# An antibody Fv against a GntR family regulator, variant by variant

The binder covered a surface of helices and adjoining loops on a GntR family transcriptional regulator from Solobacterium.

Target sequence: MSWEFRSDQAIYPQLVSIIKRRIVTGVYPAGSKLPSVRELAEESGVNPNTMQRALTGLEQEGLVYTQRTAGRFVSEDKSMLDGIKNEEAKSLTEGYYAKLKKLGYSKAEMIDFINMQGEE

Starting Fv: VH: QVQLQESGPGLVKPSQTLSLTCSFSGFSISSEYTLSGWIRQPSGKGLEWLAHIFSSGNTLYNPSLKSRLTISKDTSKNQVSLKITSVTAADTAVYFCARQDWSRMGFDSWGQGTLVTVSS VL: DIQMTQSTSSLSASVGDRVTITCRASQSVYNNLNWYQQKPGKAVKLLIYWASDLQSGVPSRFSGSGSGTDYTLTISSLQQEDFATYFCQQSLISPWTFGQGTKLEIK

Modelled complex:
Amino acid sequence: MSWEFRSDQAIYPQLVSIIKRRIVTGVYPAGSKLPSVRELAEESGVNPNTMQRALTGLEQEGLVYTQRTAGRFVSEDKSMLDGIKNEEAKSLTEGYYAKLKKLGYSKAEMIDFINMQGEE
Amino acid sequence: QVQLQESGPGLVKPSQTLSLTCSFSGFSISSEYTLSGWIRQPSGKGLEWLAHIFSSGNTLYNPSLKSRLTISKDTSKNQVSLKITSVTAADTAVYFCARQDWSRMGFDSWGQGTLVTVSS
Amino acid sequence: DIQMTQSTSSLSASVGDRVTITCRASQSVYNNLNWYQQKPGKAVKLLIYWASDLQSGVPSRFSGSGSGTDYTLTISSLQQEDFATYFCQQSLISPWTFGQGTKLEIK
């Protein structure tokens, strides 16, 4: 599984964002066992101590939980995970609209830009 | 006591493939939670990490050279090898092999280095 | 890639001096910072890992400190054998990157 980090932005927030996105989009399914810290660190090239910090932070947010001796698991609360995903989509849409409106584009032109993405 | 020894050709012509071998003693490259890797130092310049191979067999490469690098191991000989294809004068350097502790991500054992000169 | 900068390329000092070598990362590395000593003709030696932890067999006159982007290596009382080049290295994410080095010379 590929990991893409921008070198001009802080690594730790990107790491958290990538894992969170995989959880809320179901790449790591609700209730499933996450790959180990070792596996995630080897795949990403990120220091295992930093990976463990990221997973601990996601646990504090409620997206993962730990069962001693069994490992870490994605939350089983699909409604909560869907809610997080939908709030992110709303926030991104508001940002897109606001930024392009300042450049003078109409809503119709913004819709045209979306249609041009080649996702058919 | 862990000891690493590099072995290489000394002189390589441009466009050829550079092959290096690191022999380990006092330590098995199959040991858990360790990596074996290569770092180089051009004359009067800094250190540049090239590649790692994990005990699992997974590999990491410096993206700036990734298409030219191949790292491999031979556990029966307790050796790690690096190949660099299509060499140029820019590949002239002292090449070090090193062991990296997975838990610390520090290079805690280094060879003395072997000079490789790329010249026609 | 995370860039590591050692702003001082060489330092002159005398035996017994307290010496401080600095290292700056282009972004926070969360104490994932190692220090190495390099002498001509000898294997490179790990001194400090995780910003401040002393590697086994390294004299206690060496210490590391710092956080975020700014880190230091300190030699509390310089000895004859400490004249060498010192490198920092970030251990947060591959590619592992090194500072340019600080050469410590006899004054």

The heavy chain lay against helical Arg38, Glu42 and Pro48. The light chain covered a hydrophobic patch around Phe5, Ile11 and Tyr12, and both chains met the loop from Gly45 to Asn47. Binder residues carry the prefix H: (heavy) or L: (light), target residues have none, and numbering is sequential along each chain. All structures and outcomes here were computed, not measured.

## 1. L:Gln27

The first variant changed L:glutamine 27 to leucine. The glutamine had hydrogen-bonded to the backbone of Ser7, Gln9 and Ile11 and rested against Ala10. Following this mutation, the target was predicted to be bound better than by the starting Fv.

Leucine lay against Gln9 and Ile11, and L:Asp1 lost its backbone hydrogen bond to Ser7. Exposed hydrogen bonds compete with water, so nonpolar contact may have been worth more here. This variant became the parent sequence.

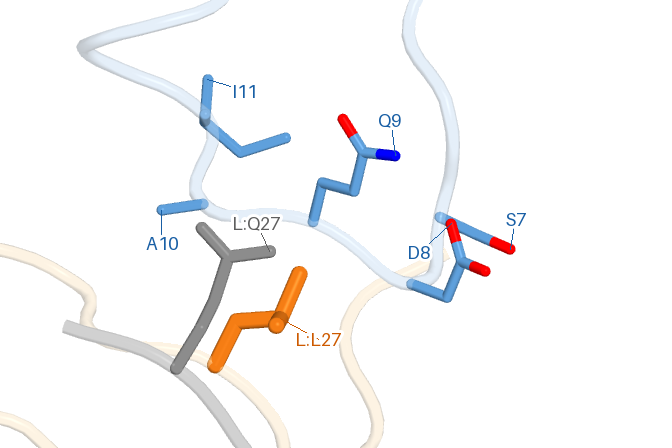
L:glutamine 27 to leucine beside Ser7, Gln9 and Ile11, with the old side chain gray, the new one orange and target residues blue. Only one of the repeated predictions is pictured each time, with dashes for its possible hydrogen bonds; only those that persist from model to model count as bonds in the text.

## 2. H:Phe54, L:Tyr30 and L:Ile93

This variant combined H:phenylalanine 54 to tyrosine, L:tyrosine 30 to glycine and L:isoleucine 93 to tyrosine. H:Phe54 had touched Glu42, L:Tyr30 had touched Tyr12, and L:Ile93 had nestled among Phe5, Ile11 and Val46. Following these mutations, predicted binding was greatly reduced.

No reliable pose emerged. Tyrosine may have crowded the patch around L:Ile93, but no single mutation could be blamed.

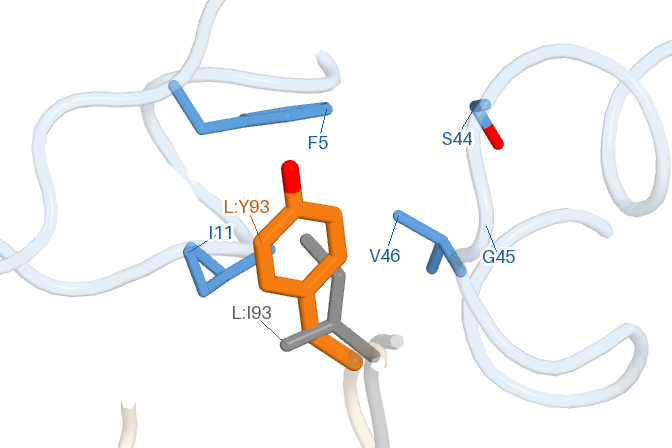
L:isoleucine 93 to tyrosine, with Phe5, Ile11 and Val46.

## 3. L:Leu92

Next came L:leucine 92 to phenylalanine. Leucine had packed against Ile11 and Thr50 while its backbone hydrogen-bonded to that of Asn47. With this mutation, the Fv was expected to bind far more weakly.

The complex could not be placed with confidence, so a poor fit of the rigid ring was only a plausible explanation.

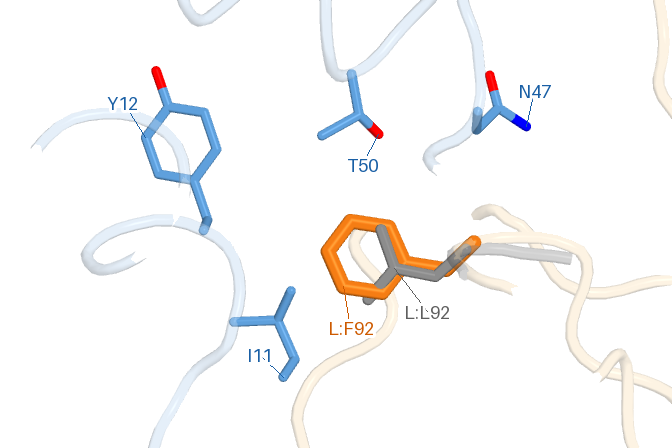
L:leucine 92 to phenylalanine, with Ile11, Asn47 and Thr50.

## 4. H:Glu32, H:Ser103 and L:Ser94

The mutations were H:glutamate 32 to tryptophan, H:serine 103 to aspartate and L:serine 94 to glutamate. H:Glu32 had formed a salt bridge with Arg38, H:Ser103 had grazed Asn49, and L:Ser94 had shared a backbone hydrogen bond with Gly45. The target was predicted to be bound far worse than by the parent sequence.

H:Trp32 lay against Arg38 and made a backbone hydrogen bond to it, H:Asp103 made one to Asn49, and L:Glu94 kept its bond to Gly45. L:Asn32 no longer packed against Asn47. Losing the salt bridge may have mattered, though its effect was not isolated.

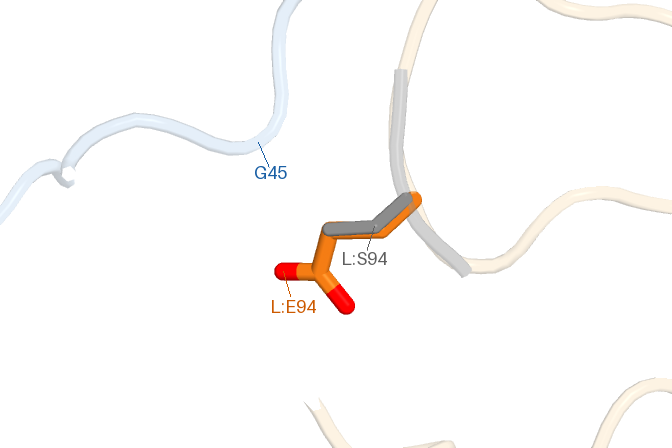
L:serine 94 to glutamate, with Gly45.

## 5. L:Trp96

The mutation L:tryptophan 96 to phenylalanine replaced a ring that had only brushed Gly45. Predicted binding was essentially unaltered.

Phenylalanine made the same glancing contact, suggesting that ring size mattered little. The parent sequence kept tryptophan.

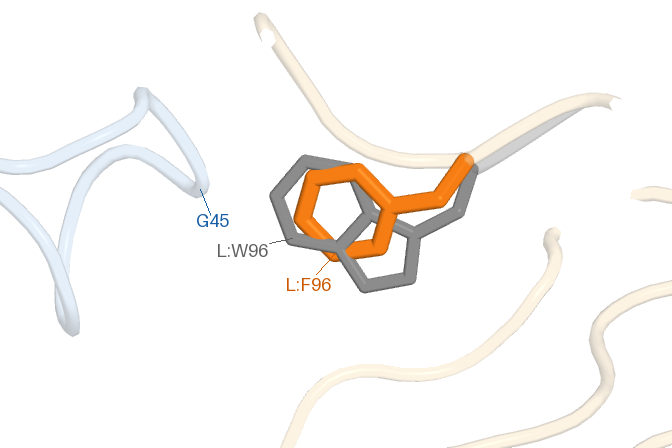
L:tryptophan 96 to phenylalanine, with Gly45.

## 6. L:Leu92

This variant changed L:leucine 92 to arginine, replacing the side chain that lay against Ile11 and Thr50. Following this mutation, the Fv was predicted to bind much more weakly.

There was no dependable pose to inspect. A long, charged side chain would probably be costly to bury against Ile11.

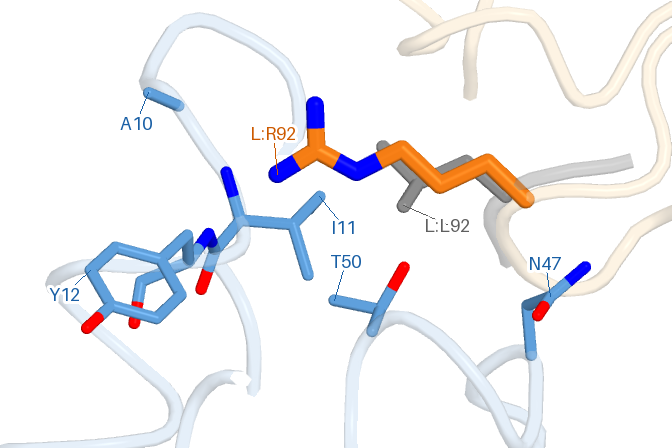
L:leucine 92 to arginine, with Ile11, Tyr12, Asn47 and Thr50.

## 7. L:Asn32, L:Ile93 and L:Ser94

Here L:asparagine 32 to aspartate accompanied L:isoleucine 93 to phenylalanine and L:serine 94 to aspartate. The asparagine had hydrogen-bonded to Asn47 and Thr50, the isoleucine had contacted Phe5, Ile11 and Val46, and the serine backbone had paired with Gly45. The target was expected to be bound far worse than by the parent sequence.

The pose was uncertain. As in variant 2, an aromatic ring replaced L:Ile93, but the new charges near uncharged partners could equally have been responsible.

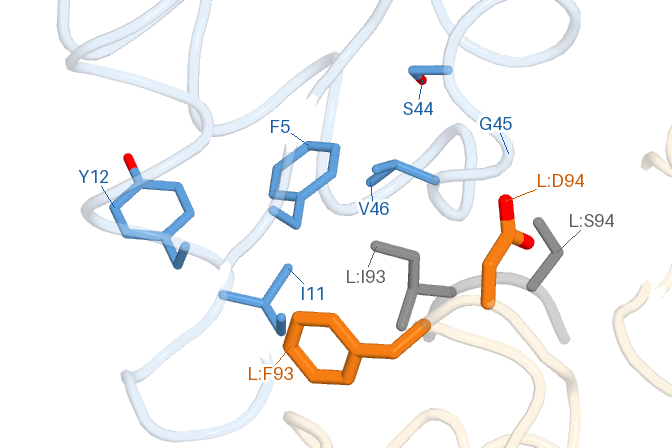
L:isoleucine 93 to phenylalanine and L:serine 94 to aspartate, laid onto the earlier design's pose, with Phe5, Ile11, Gly45 and Val46.

## 8. L:Tyr30

The mutation L:tyrosine 30 to aspartate removed a ring that had rested on Tyr12. Following it, predicted binding was enhanced.

Aspartate only skimmed Tyr12 and Arg53, while packing was lost between L:Leu27 and Ile11 and between L:Asn32 and Asn47. These contacts did not explain the gain, although attraction to the positive Arg53 might have contributed. This variant became the parent sequence.

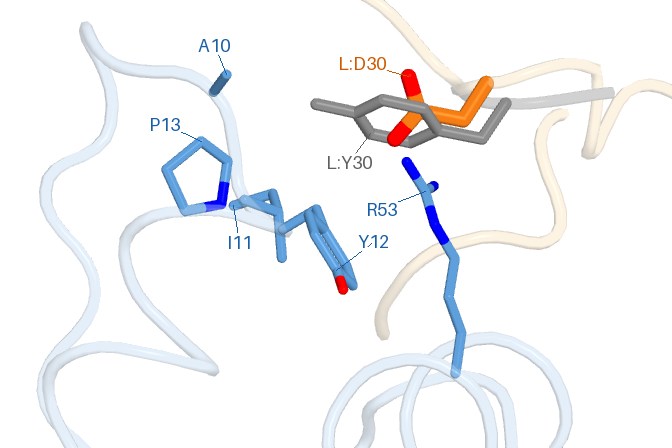
L:tyrosine 30 to aspartate, with Tyr12 and Arg53.

## 9. H:Tyr33, H:Ser103 and H:Met105

This variant joined H:tyrosine 33 to aspartate, H:serine 103 to glutamate and H:methionine 105 to phenylalanine. The tyrosine had grazed Arg38, the serine had lacked a consistent partner, and the methionine had lain against Asn47 and Pro48. Following these mutations, the Fv was predicted to bind more strongly.

H:Asp33 formed a salt bridge with Arg38, H:Glu103 made a backbone hydrogen bond to Asn49, and H:Phe105 kept methionine's partners. Charge pairing was a plausible contributor, but the credit belonged to the set. All three entered the parent sequence.

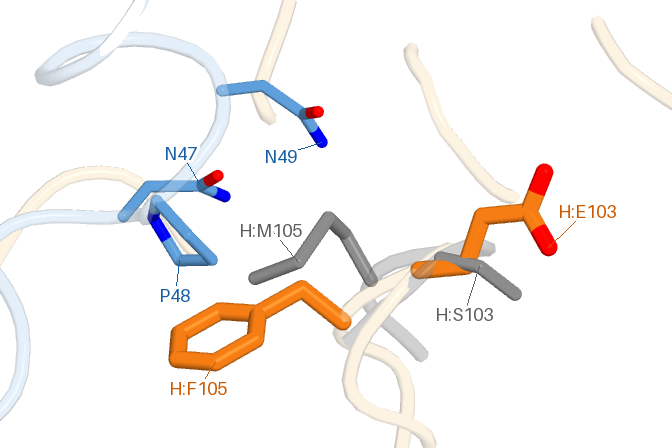
H:methionine 105 to phenylalanine and H:serine 103 to glutamate, with Asn47, Pro48 and Asn49.

## 10. L:Trp96

Changing L:tryptophan 96 to glutamine removed the ring that brushed Gly45. The target was predicted to be bound about as well as by the parent sequence.

Glutamine found no lasting target contact. L:Ser91 gained a hydrogen bond to Asn47 and L:Ser94 engaged Gly45 more closely, while H:Leu60 lost its packing there. These shifts may have offset each other, and tryptophan stayed.

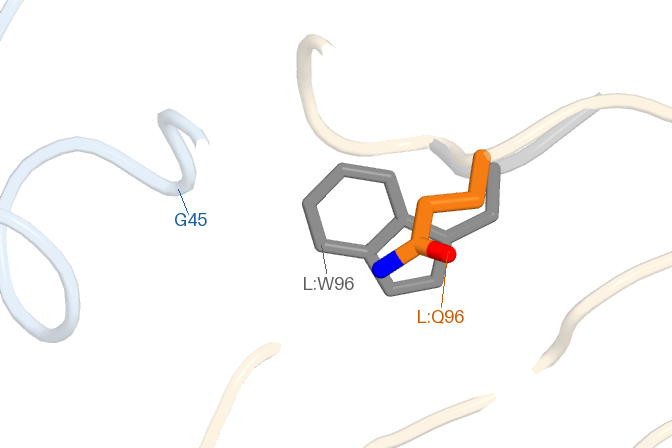
L:tryptophan 96 to glutamine, with Gly45.

## 11. L:Asn32

The mutation L:asparagine 32 to alanine replaced the amide that hydrogen-bonded to Asn47 and Thr50. Computed binding was essentially unaltered.

Alanine scarcely reached Asn47. H:Leu60 lost its contact with Gly45, and L:Asp30 lost a salt bridge it had by then formed with Arg53. A new hydrogen bond from L:Ser91 to Asn47 perhaps compensated in part. The mutation was not kept.

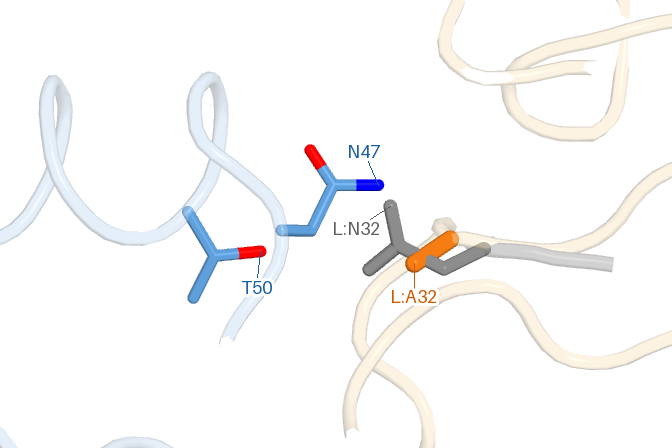
L:asparagine 32 to alanine, with Asn47 and Thr50.

## 12. L:Leu92

The mutation L:leucine 92 to phenylalanine recurred in the updated parent sequence, where leucine still touched Ile11 and Thr50. The Fv was predicted to bind more weakly.

This time phenylalanine was seen to keep both contacts and the backbone bond with Asn47, and L:Asn32 regained packing against Asn47. The contacts did not explain the loss, though the ring may again have fitted less comfortably than leucine.

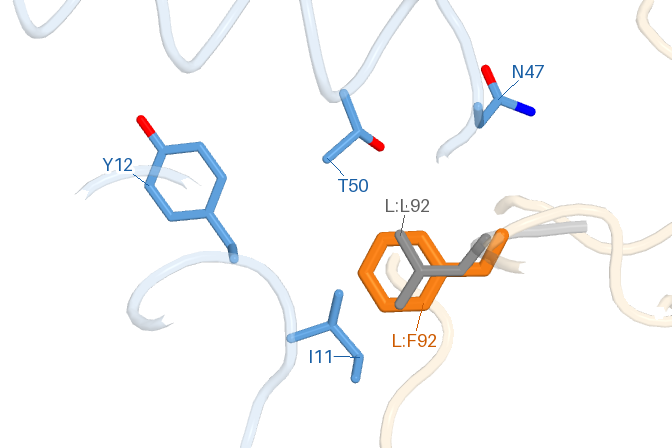
L:leucine 92 to phenylalanine, with Ile11, Tyr12, Asn47 and Thr50.

## 13. H:Ser56, H:Leu60 and L:Leu27

The mutations were H:serine 56 to arginine, H:leucine 60 to histidine and L:leucine 27 to arginine. H:Ser56 had hydrogen-bonded to Glu42, H:Leu60 had touched Gly45, and L:Leu27 had rested on Asp8 and Gln9. The target was predicted to be bound far worse than by the parent sequence.

H:Arg56 lay against Glu42 without a salt bridge, and H:His60 hydrogen-bonded to the Glu42 backbone. L:Arg27 bonded to the backbone of Arg6, Ser7 and Gln9. Together, these polar groups may have paid more to shed water than their bonds returned.

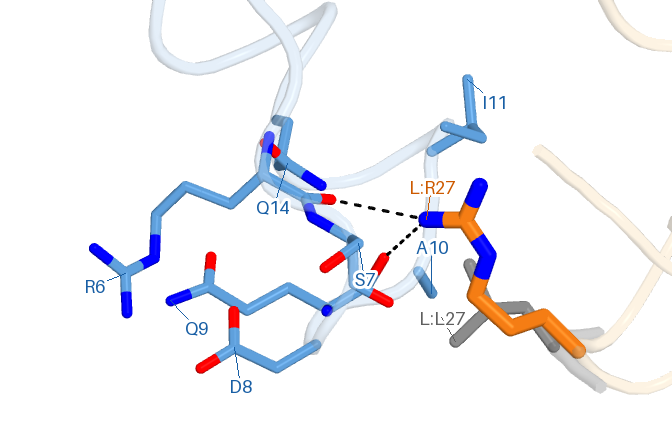
L:leucine 27 to arginine, with Arg6, Ser7, Gln9 and Ile11.

## 14. H:Glu32

This variant changed H:glutamate 32 to serine, at a position that now made a backbone hydrogen bond to Arg38. Predicted binding was about the same.

Serine preserved that bond. With H:Asp33 already pairing with Arg38, the glutamate's charge was probably dispensable. The parent sequence was retained.

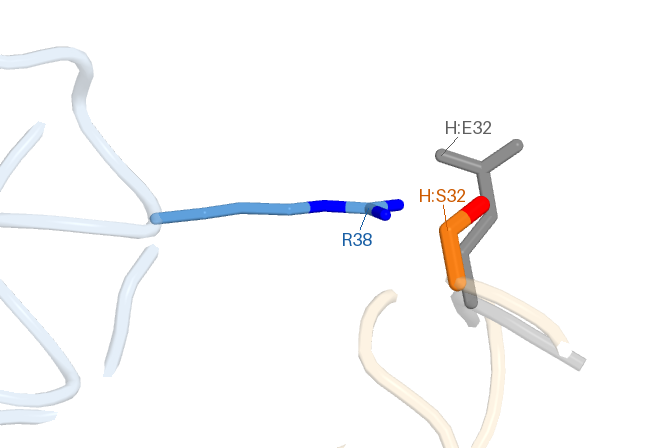
H:glutamate 32 to serine, with Arg38.

## What the target favored

Variant 9 was the best design, with a confidently modelled interface and far better predicted binding than the start. It carried L:Leu27, L:Asp30, H:Asp33, H:Glu103 and H:Phe105.

Final Fv: VH: QVQLQESGPGLVKPSQTLSLTCSFSGFSISSEDTLSGWIRQPSGKGLEWLAHIFSSGNTLYNPSLKSRLTISKDTSKNQVSLKITSVTAADTAVYFCARQDWERFGFDSWGQGTLVTVSS VL: DIQMTQSTSSLSASVGDRVTITCRASLSVDNNLNWYQQKPGKAVKLLIYWASDLQSGVPSRFSGSGSGTDYTLTISSLQQEDFATYFCQQSLISPWTFGQGTKLEIK

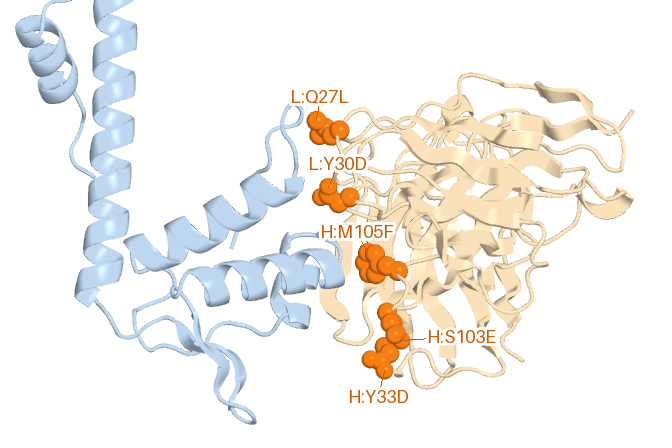
The final complex, with the target pale blue, the binder pale orange and side chains that differ from the start as orange spheres.

The predictions favored acidic residues facing the target's arginines, H:Asp33 at Arg38 and L:Asp30 at Arg53, although H:Asp33 was tested only alongside H:Glu103 and H:Phe105. They also favored aliphatic side chains, with L:Leu92 and L:Ile93 around Ile11 and L:Leu27 beside Gln9. In the best model, aromatic H:Trp102 and H:Phe105 covered Pro48, small polar H:Ser56 and H:Asn58 bonded to Glu42, and backbone hydrogen bonds tied L:Ser91, L:Leu92 and L:Ser94 to the Gly45–Asn47 loop.

L:Trp96 tolerated both replacements, L:Asn32 tolerated alanine, and H:Glu32 tolerated serine with H:Asp33 present. The predictions argued most clearly against phenylalanine or arginine in place of L:Leu92. Aromatic rings at L:Ile93, acids at L:Ser94 and arginines at H:Ser56 or L:Leu27 also looked unfavorable, but only on the evidence of combined mutations.